Target: GNAT family acetyltransferase from Bacteroidota.

Target sequence: MDIEQINEEKKGLFKAVEDGKVAGEMTYVWAGPDKLIIDHTEVSPDFSGKGVGKKLVLEAVQYARAKRVKILPLCPFAKSVFDKNPDLQDVLF

Starting minibinder sequence: SEDDDDDEELERINRRFPEAGRRLIEKVIELILEIVEREERGGGDADEEIRKTVEYAQELLKKFA

Structure prediction before any mutation:
Amino acid sequence: MDIEQINEEKKGLFKAVEDGKVAGEMTYVWAGPDKLIIDHTEVSPDFSGKGVGKKLVLEAVQYARAKRVKILPLCPFAKSVFDKNPDLQDVLF
Amino acid sequence: SEDDDDDEELERINRRFPEAGRRLIEKVIELILEIVEREERGGGDADEEIRKTVEYAQELLKKFA
């Protein structure tokens, strides 16, 4: 499974692709140059049970670490991933 | 397994997440962006206001999940 990122000036998304199909997406909005607001996460029913949603959040964490930015998880699913995984707190705003 | 539990939680959230919840997220984003634009030198005050906004939003969003 590959996760692609489409980053625009004001917003962006991470897209999970497997076998040429979109398995899921996670959207975000930039709050200035150093904060990422995660606002929505969804997974295709065809890819249920594969942990795609968590993989999307973890990719955003890896991106935030590399870019030295912080994440504001407004999406309730993303918030739950941070709550369950204390080792991700380094990028939590 | 853990993957199944996370996927079930995501599906539950998206199924139970009404239009009002998505509108709340949109309004909260607008508020955060306004705080960022108004940011002045004074250190930490804008960040604290953003944290309080996010914390309140996250508490309210639990009621939709």
């Amino acid at each position: 499974m590959d996760i692609e990122q489409i980053n625009e000036e004001k917003k962006g998304l991470f897209k999970a692709v497997e076998d040429g199909k979109v398995a899921g997406e996670m959207t975000y909005v930039w709050a200035g140059p150093d904060k990422l607001i995660i606002d929505h996460t969804e997974v295709s029913p065809d890819f249920s049970g594969k942990g795609v949603g968590k993989k999307l959040v973890l990719e955003a964490v890896q991106y935030a670490r590399a870019k030295r930015v912080k994440i504001l998880p407004l999406c309730p699913f993303a918030k739950s991933v941070f709550d369950k995984n204390p080792d991700l707190q380094d990028v939590l705003f | 397994s853990e993957d199944d539990d996370d996927d079930e939680e995501l599906e539950r959230i998206n199924r139970r997440f009404p239009e009002a919840g998505r509108r709340l997220i949109e309004k909260v984003i607008e508020l955060i962006l306004e705080i960022v634009e108004r940011e002045e030198r004074g250190g930490g005050d804008a960040d604290e206001e953003i944290r309080k906004t996010v914390e309140y939003a996250q508490e309210l969003l639990k009621k939709f999940a």

Nothing here is measured in an assay: all structures and all effects on binding are model predictions.

## Mutant 1: L10N

Introduced into the binder, L10N leaves the predicted affinity about the same. The leucine, in helix 1, rests against target T41, E42, V43 and F77. Asparagine stays against T41 and F77 and forms hydrogen bonds to the backbone of T41 and V43, which may offset the lost nonpolar contact. The starting design remains the parent, the best design so far.

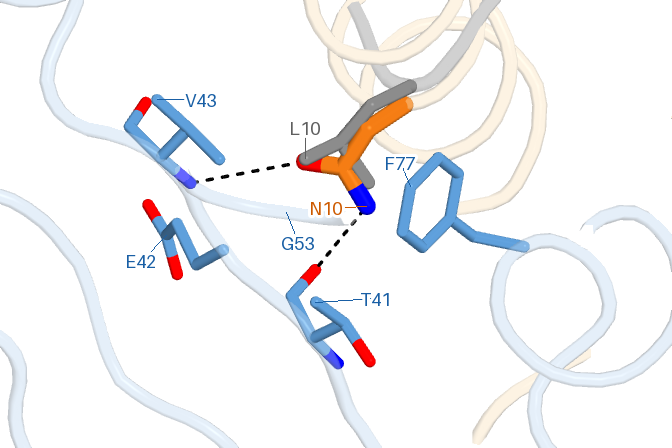
L10N with target T41, E42, V43 and F77, showing the old side chain in gray, the new one in orange and target residues in blue. Dashes in these pictures mark polar contacts in a single prediction; some don't hold up in repeat predictions, and the text doesn't count them.

## Mutant 2: E2T

Against the target, E2T makes for an essentially unchanged binder in the model. The glutamate, in the N-terminal loop, only grazes target K54, and threonine has no lasting contact, so there appears to be little to lose. The mutation is not kept.

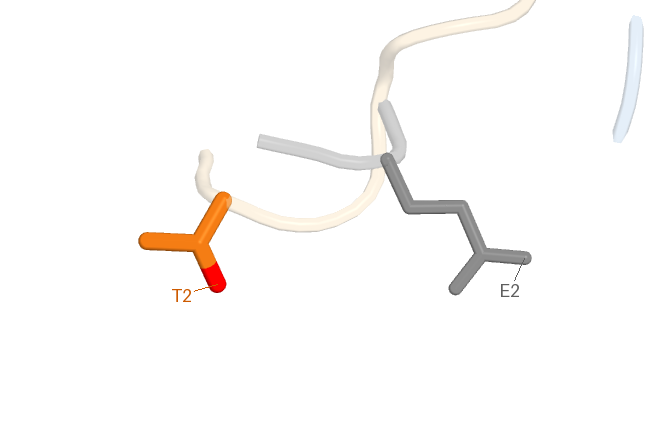
E2T, with the old binder laid onto the new pose and no target residue near enough to draw.

## Mutant 3: E9S

The predicted consequence of E9S is preserved binding. In helix 1, the glutamate forms a hydrogen bond to target S80 and a salt bridge with target K84, and the shorter serine keeps neither. These interactions seem to add little net benefit, as is common where water competes for polar groups. The parent is unchanged.

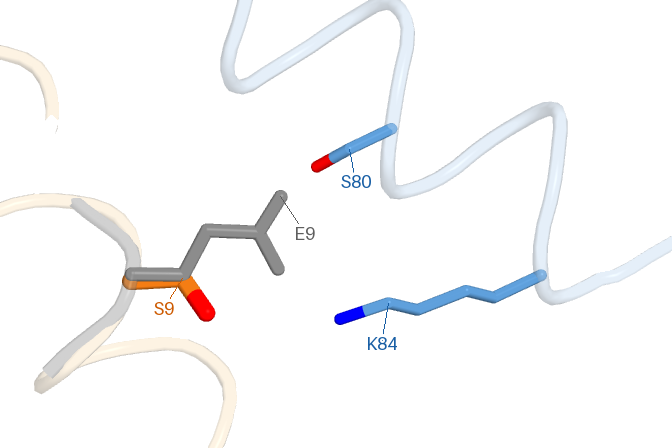
E9S with target S80 and K84.

## Mutant 4: L10H/I50K

In silico, the affinity of L10H/I50K declines relative to the parent. Histidine retains the leucine's contacts and adds a hydrogen bond to the backbone of target T41. In helix 3, binder I50 lies against target K35 and F93; lysine keeps the F93 contact but brings a positive charge close to K35. Repulsion is a plausible cause, although the mutations are not separated and binder D6 also loses contact with target F77. Neither is kept.

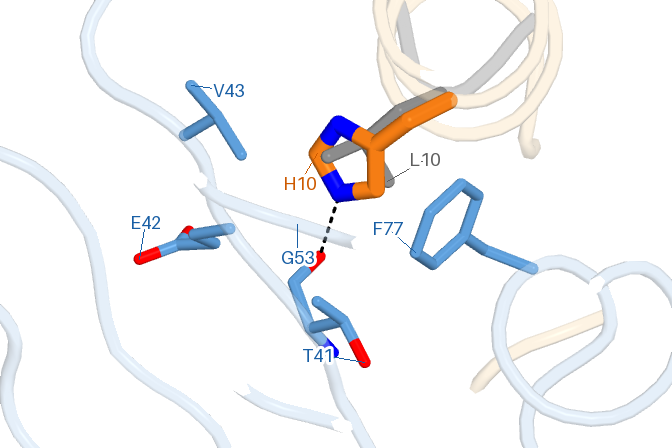
L10H with target T41, E42, V43 and F77.

## Mutant 5: D4E/E9R

D4E/E9R is predicted to make the design bind the target better. Binder D4, in the N-terminal loop, brushes target G49, whereas glutamate there has no persistent partner. Arginine at position 9 keeps the hydrogen bond to target S80 and lies along S80 and K84. The salt bridges from binder E9 and D6 to target K84 both disappear, and the arginine sits near that like charge.

Charge pairing therefore does not explain the gain. Because serine at position 9 brings no benefit, added contact from a long side chain is a likelier explanation than removal of the acid, though a contribution from D4E cannot be excluded. The double mutant becomes the parent.

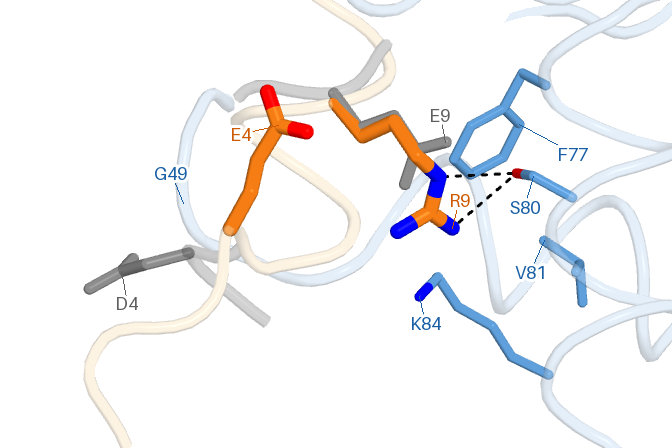
D4E/E9R with target G49, F77, S80, V81 and K84.

## Mutant 6: D3N

Placed in the new parent, D3N gives a conserved predicted affinity. Neither aspartate nor asparagine at this loop position holds a contact with the target, which suggests that the charge is dispensable. At the other end of the chain, binder A65 loses contact with target P76 without evident cost. The mutation is not carried forward.

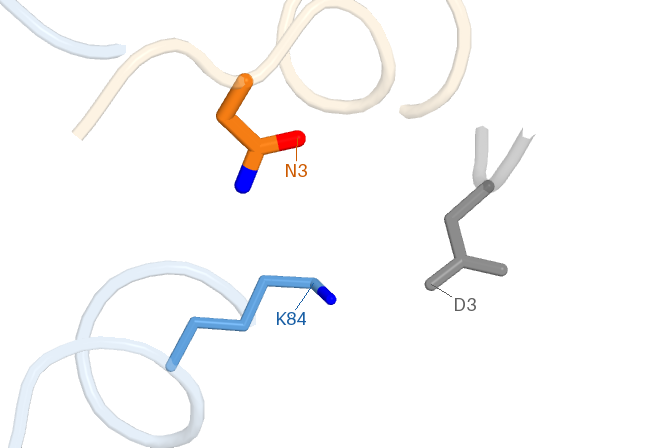
D3N with target K84, the old binder superimposed on the new pose.

## Mutant 7: R9Y

R9Y makes for a binder predicted to match the parent. Tyrosine gives up the hydrogen bond to target S80 and the contact with K84, and lies against target F77 and S80. Binder D6 regains its salt bridge with target K84. The tie is consistent with position 9 accepting different large side chains that cover the surface around S80, with no need for a positive charge. The parent retains arginine.

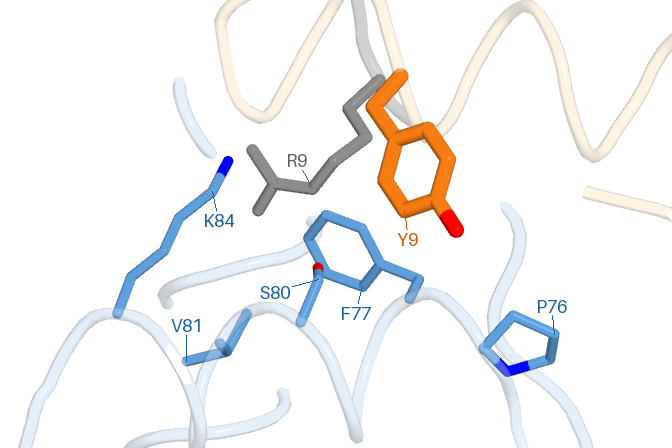
R9Y with target P76, F77, S80, V81 and K84.

## Mutant 8: D7E/V54F

The computed consequence of D7E/V54F is weakened binding. Binder D7, in helix 1, hydrogen-bonds to the backbone of target K50 and G51, in a glycine-rich loop of the kind that often cradles an anion. The longer glutamate bonds to the backbone of target V52 instead.

In helix 3, V54 touches target L72, while phenylalanine extends over L72, P73 and L74, and binder Q58 loses its hydrogen bond to the target P73 backbone. A displaced carboxylate, crowding by the ring, or both could account for the decline. Neither mutation is kept.

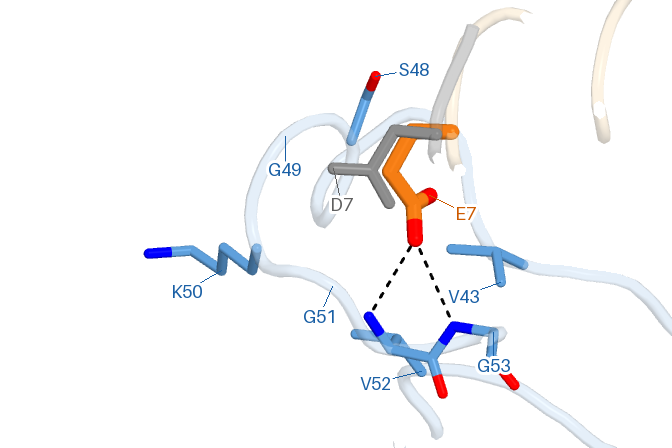
D7E with target V43 and the segment from S48 to G53.

## Mutant 9: A65V

In silico, the affinity of A65V improves over the parent. The binder's C-terminal residue contacts target P76 both before and after the mutation. Valine offers more nonpolar surface than alanine and probably covers the proline ring more fully. As the only mutation, it can be credited with the gain, and it joins D4E/E9R in the parent.

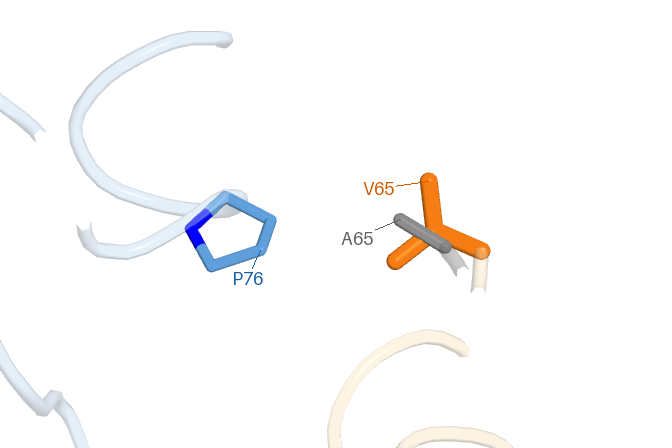
A65V with target P76.

## Mutant 10: K63Q

With K63Q, the design is expected to bind the target much as before. Position 63 lies in helix 3, where neither lysine nor glutamate engages the target consistently, so removing the charge leaves the interface as it is. The parent stays the same.

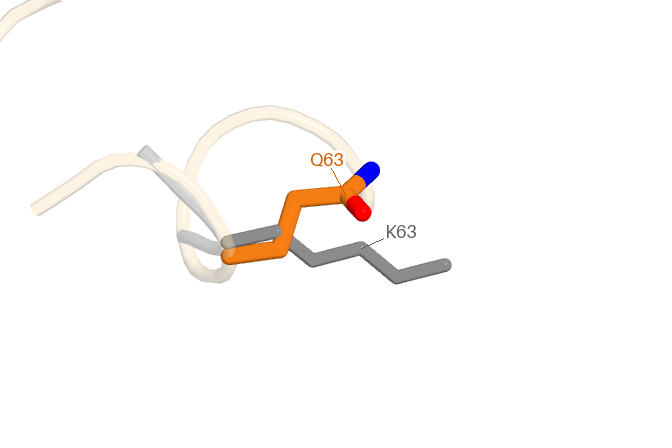
K63Q, with no target residue close enough to show.

## Mutant 11: L10N/G43A

Introduced together, L10N/G43A give a compromised predicted affinity. Asparagine again bonds to the backbone of target T41 and touches T41 and F77, but it loses the leucine's contact with target V43 without the backbone bond seen in mutant 1. Binder E11 also loses its hydrogen bond to target S48.

Binder position 43, in the loop between helices 2 and 3, has no stable target contact as glycine or alanine, but alanine could strain a turn that relies on glycine's flexibility. Since L10N alone is neutral in the starting design, the cost may come from G43A or from asparagine behaving differently in this parent. The pair is not kept.

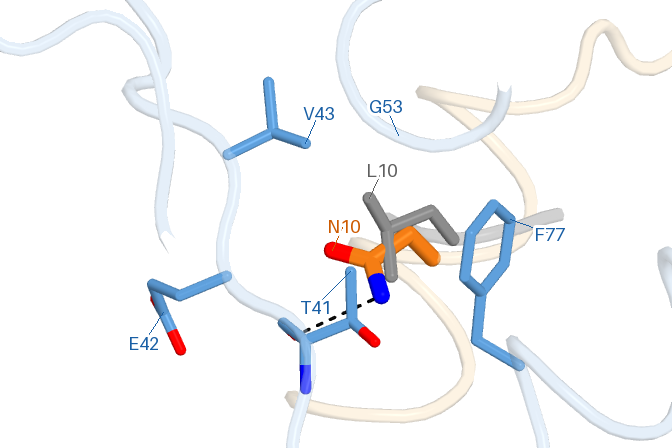
L10N with target T41, E42, V43, G53 and F77.

## Mutant 12: I50F/R51K

Against the target, I50F/R51K makes for a far worse binder in the model. In helix 3, phenylalanine keeps the isoleucine's contacts with target K35 and F93 and also reaches A31. Lysine at position 51 still touches target F93 but lacks the arginine's hydrogen bond to the backbone of this C-terminal residue. The ring may be too bulky for the site, or the lost bond may matter; the double mutant does not distinguish between them. The parent is retained.

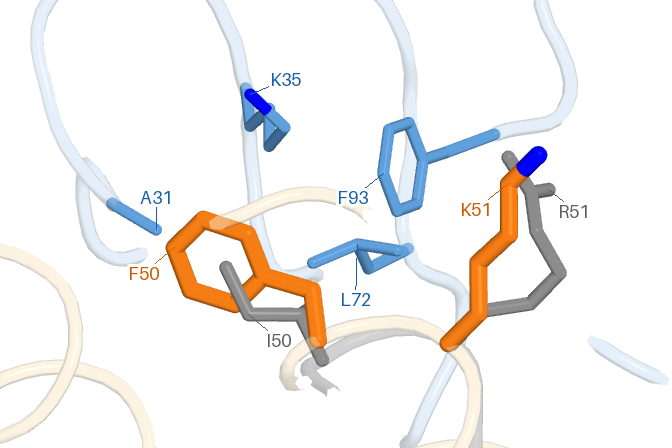
I50F/R51K with target A31, K35, L72 and F93.

## Mutant 13: E11S/I29L

The predicted consequence of E11S/I29L is greatly weakened binding. In helix 1, serine loses the glutamate's hydrogen bond to target S48. In helix 2, leucine keeps the isoleucine's contacts with target strand residues V29, I37 and D39 and adds L74. Nearby, however, binder I25, L33 and I50 lose contact with target D39, A31 and K35, respectively.

Moving the side-chain branch may disturb how helices 2 and 3 sit on the target, but this cannot be separated from the lost hydrogen bond. New contacts from binder E2 and D3 do not compensate, and neither mutation is kept.

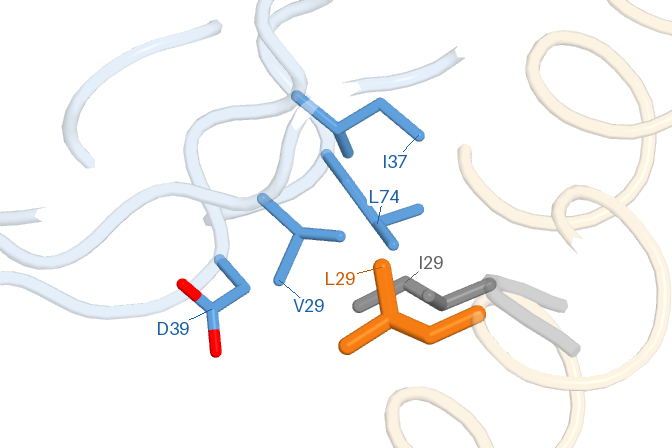
I29L with target V29, I37, D39 and L74.

## Mutant 14: V36T

The modelled affinity of V36T is on par with the parent. The valine, in helix 2, rests on target A31, whereas the similarly shaped but more polar threonine only skims A31 and G32. This small nonpolar contact appears to contribute little. Valine stays in the parent.

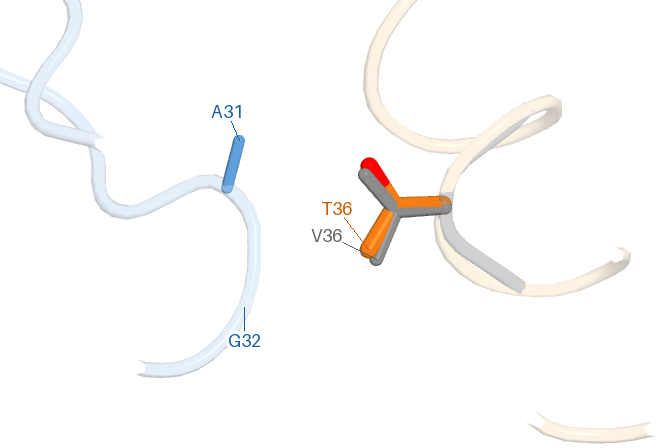
V36T with target A31 and G32.

## Mutant 15: D47N

D47N is predicted to make no appreciable difference to binding. In helix 3, the aspartate's salt bridge with target K35 becomes a hydrogen bond from asparagine, and contact with target F93 persists. A neutral polar partner of similar size apparently serves K35 about as well as a charged one. The mutation is not adopted.

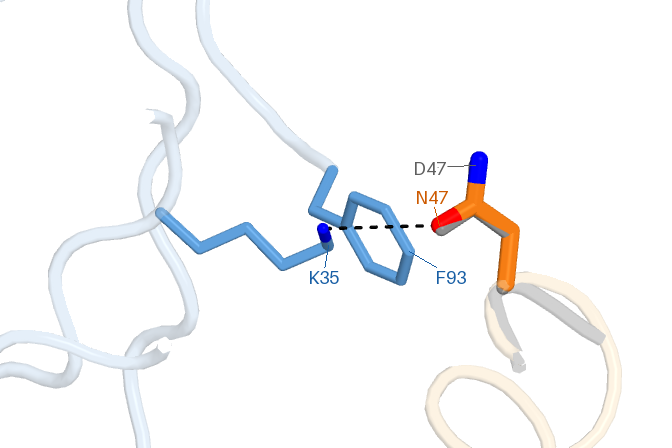
D47N with target K35 and F93.

## Mutant 16: D3N/K27E

Introduced into the binder, D3N/K27E gives a computed affinity that is conserved. Neither loop position 3 nor position 27 in helix 2 maintains a target contact before or after mutation, which probably explains why both charge changes are tolerated. The parent is unchanged.

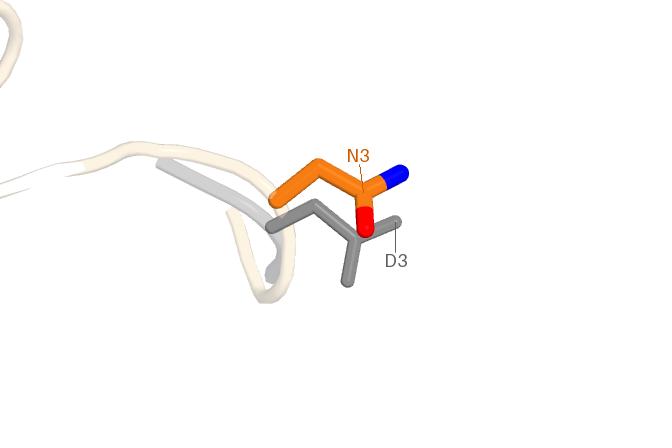
D3N, with no target residue within drawing range.

## Final design

The best design carries D4E/E9R/A65V. It is predicted to bind far better than the starting design, and its interface is modelled with confidence.

Final sequence: SEDEDDDERLERINRRFPEAGRRLIEKVIELILEIVEREERGGGDADEEIRKTVEYAQELLKKFV

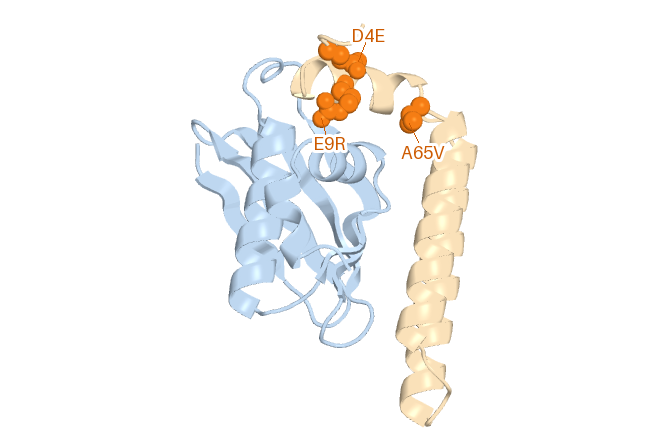
The final complex, with the target in pale blue, the binder in pale orange and the side chains that differ from the start as orange spheres.

## What the predictions favor

The predictions favor a close-fitting aliphatic face on binder helices 2 and 3. Binder I25, V28, I29 and I32 cover the patch formed by target V29, I37, D39 and L74, while binder I50 and V54 meet target K35, F93 and L72. Binder L10, I13 and F17 add nonpolar contact around target P76 and F77. Valine is favored over alanine at binder position 65, against target P76, the only gain traced to a single mutation. A large side chain at binder position 9, arginine or tyrosine, appears to suit the surface around target S80.

The favored design also keeps polar side chains of suitable reach. Binder D7 bonds to the backbone of target K50 and G51, and binder E11 to target S48. Binder N14, R51 and Q58 bond to the target backbone at T41, F93 and P73, respectively. By contrast, the salt bridges from binder positions 9 and 47 are dispensable in the model, and binder positions 2, 3, 27, 36 and 63 tolerate the substitutions tried.

The predictions disfavor mutants that put lysine at binder position 50, put phenylalanine at 50 or 54, change the branching at 29, alter the hydrogen-bonding side chains at 7, 11 or 51, or combine a polar residue at 10 with loss of the loop glycine at 43. Each of these cautions rests on a double mutant, so the share due to any one mutation remains uncertain.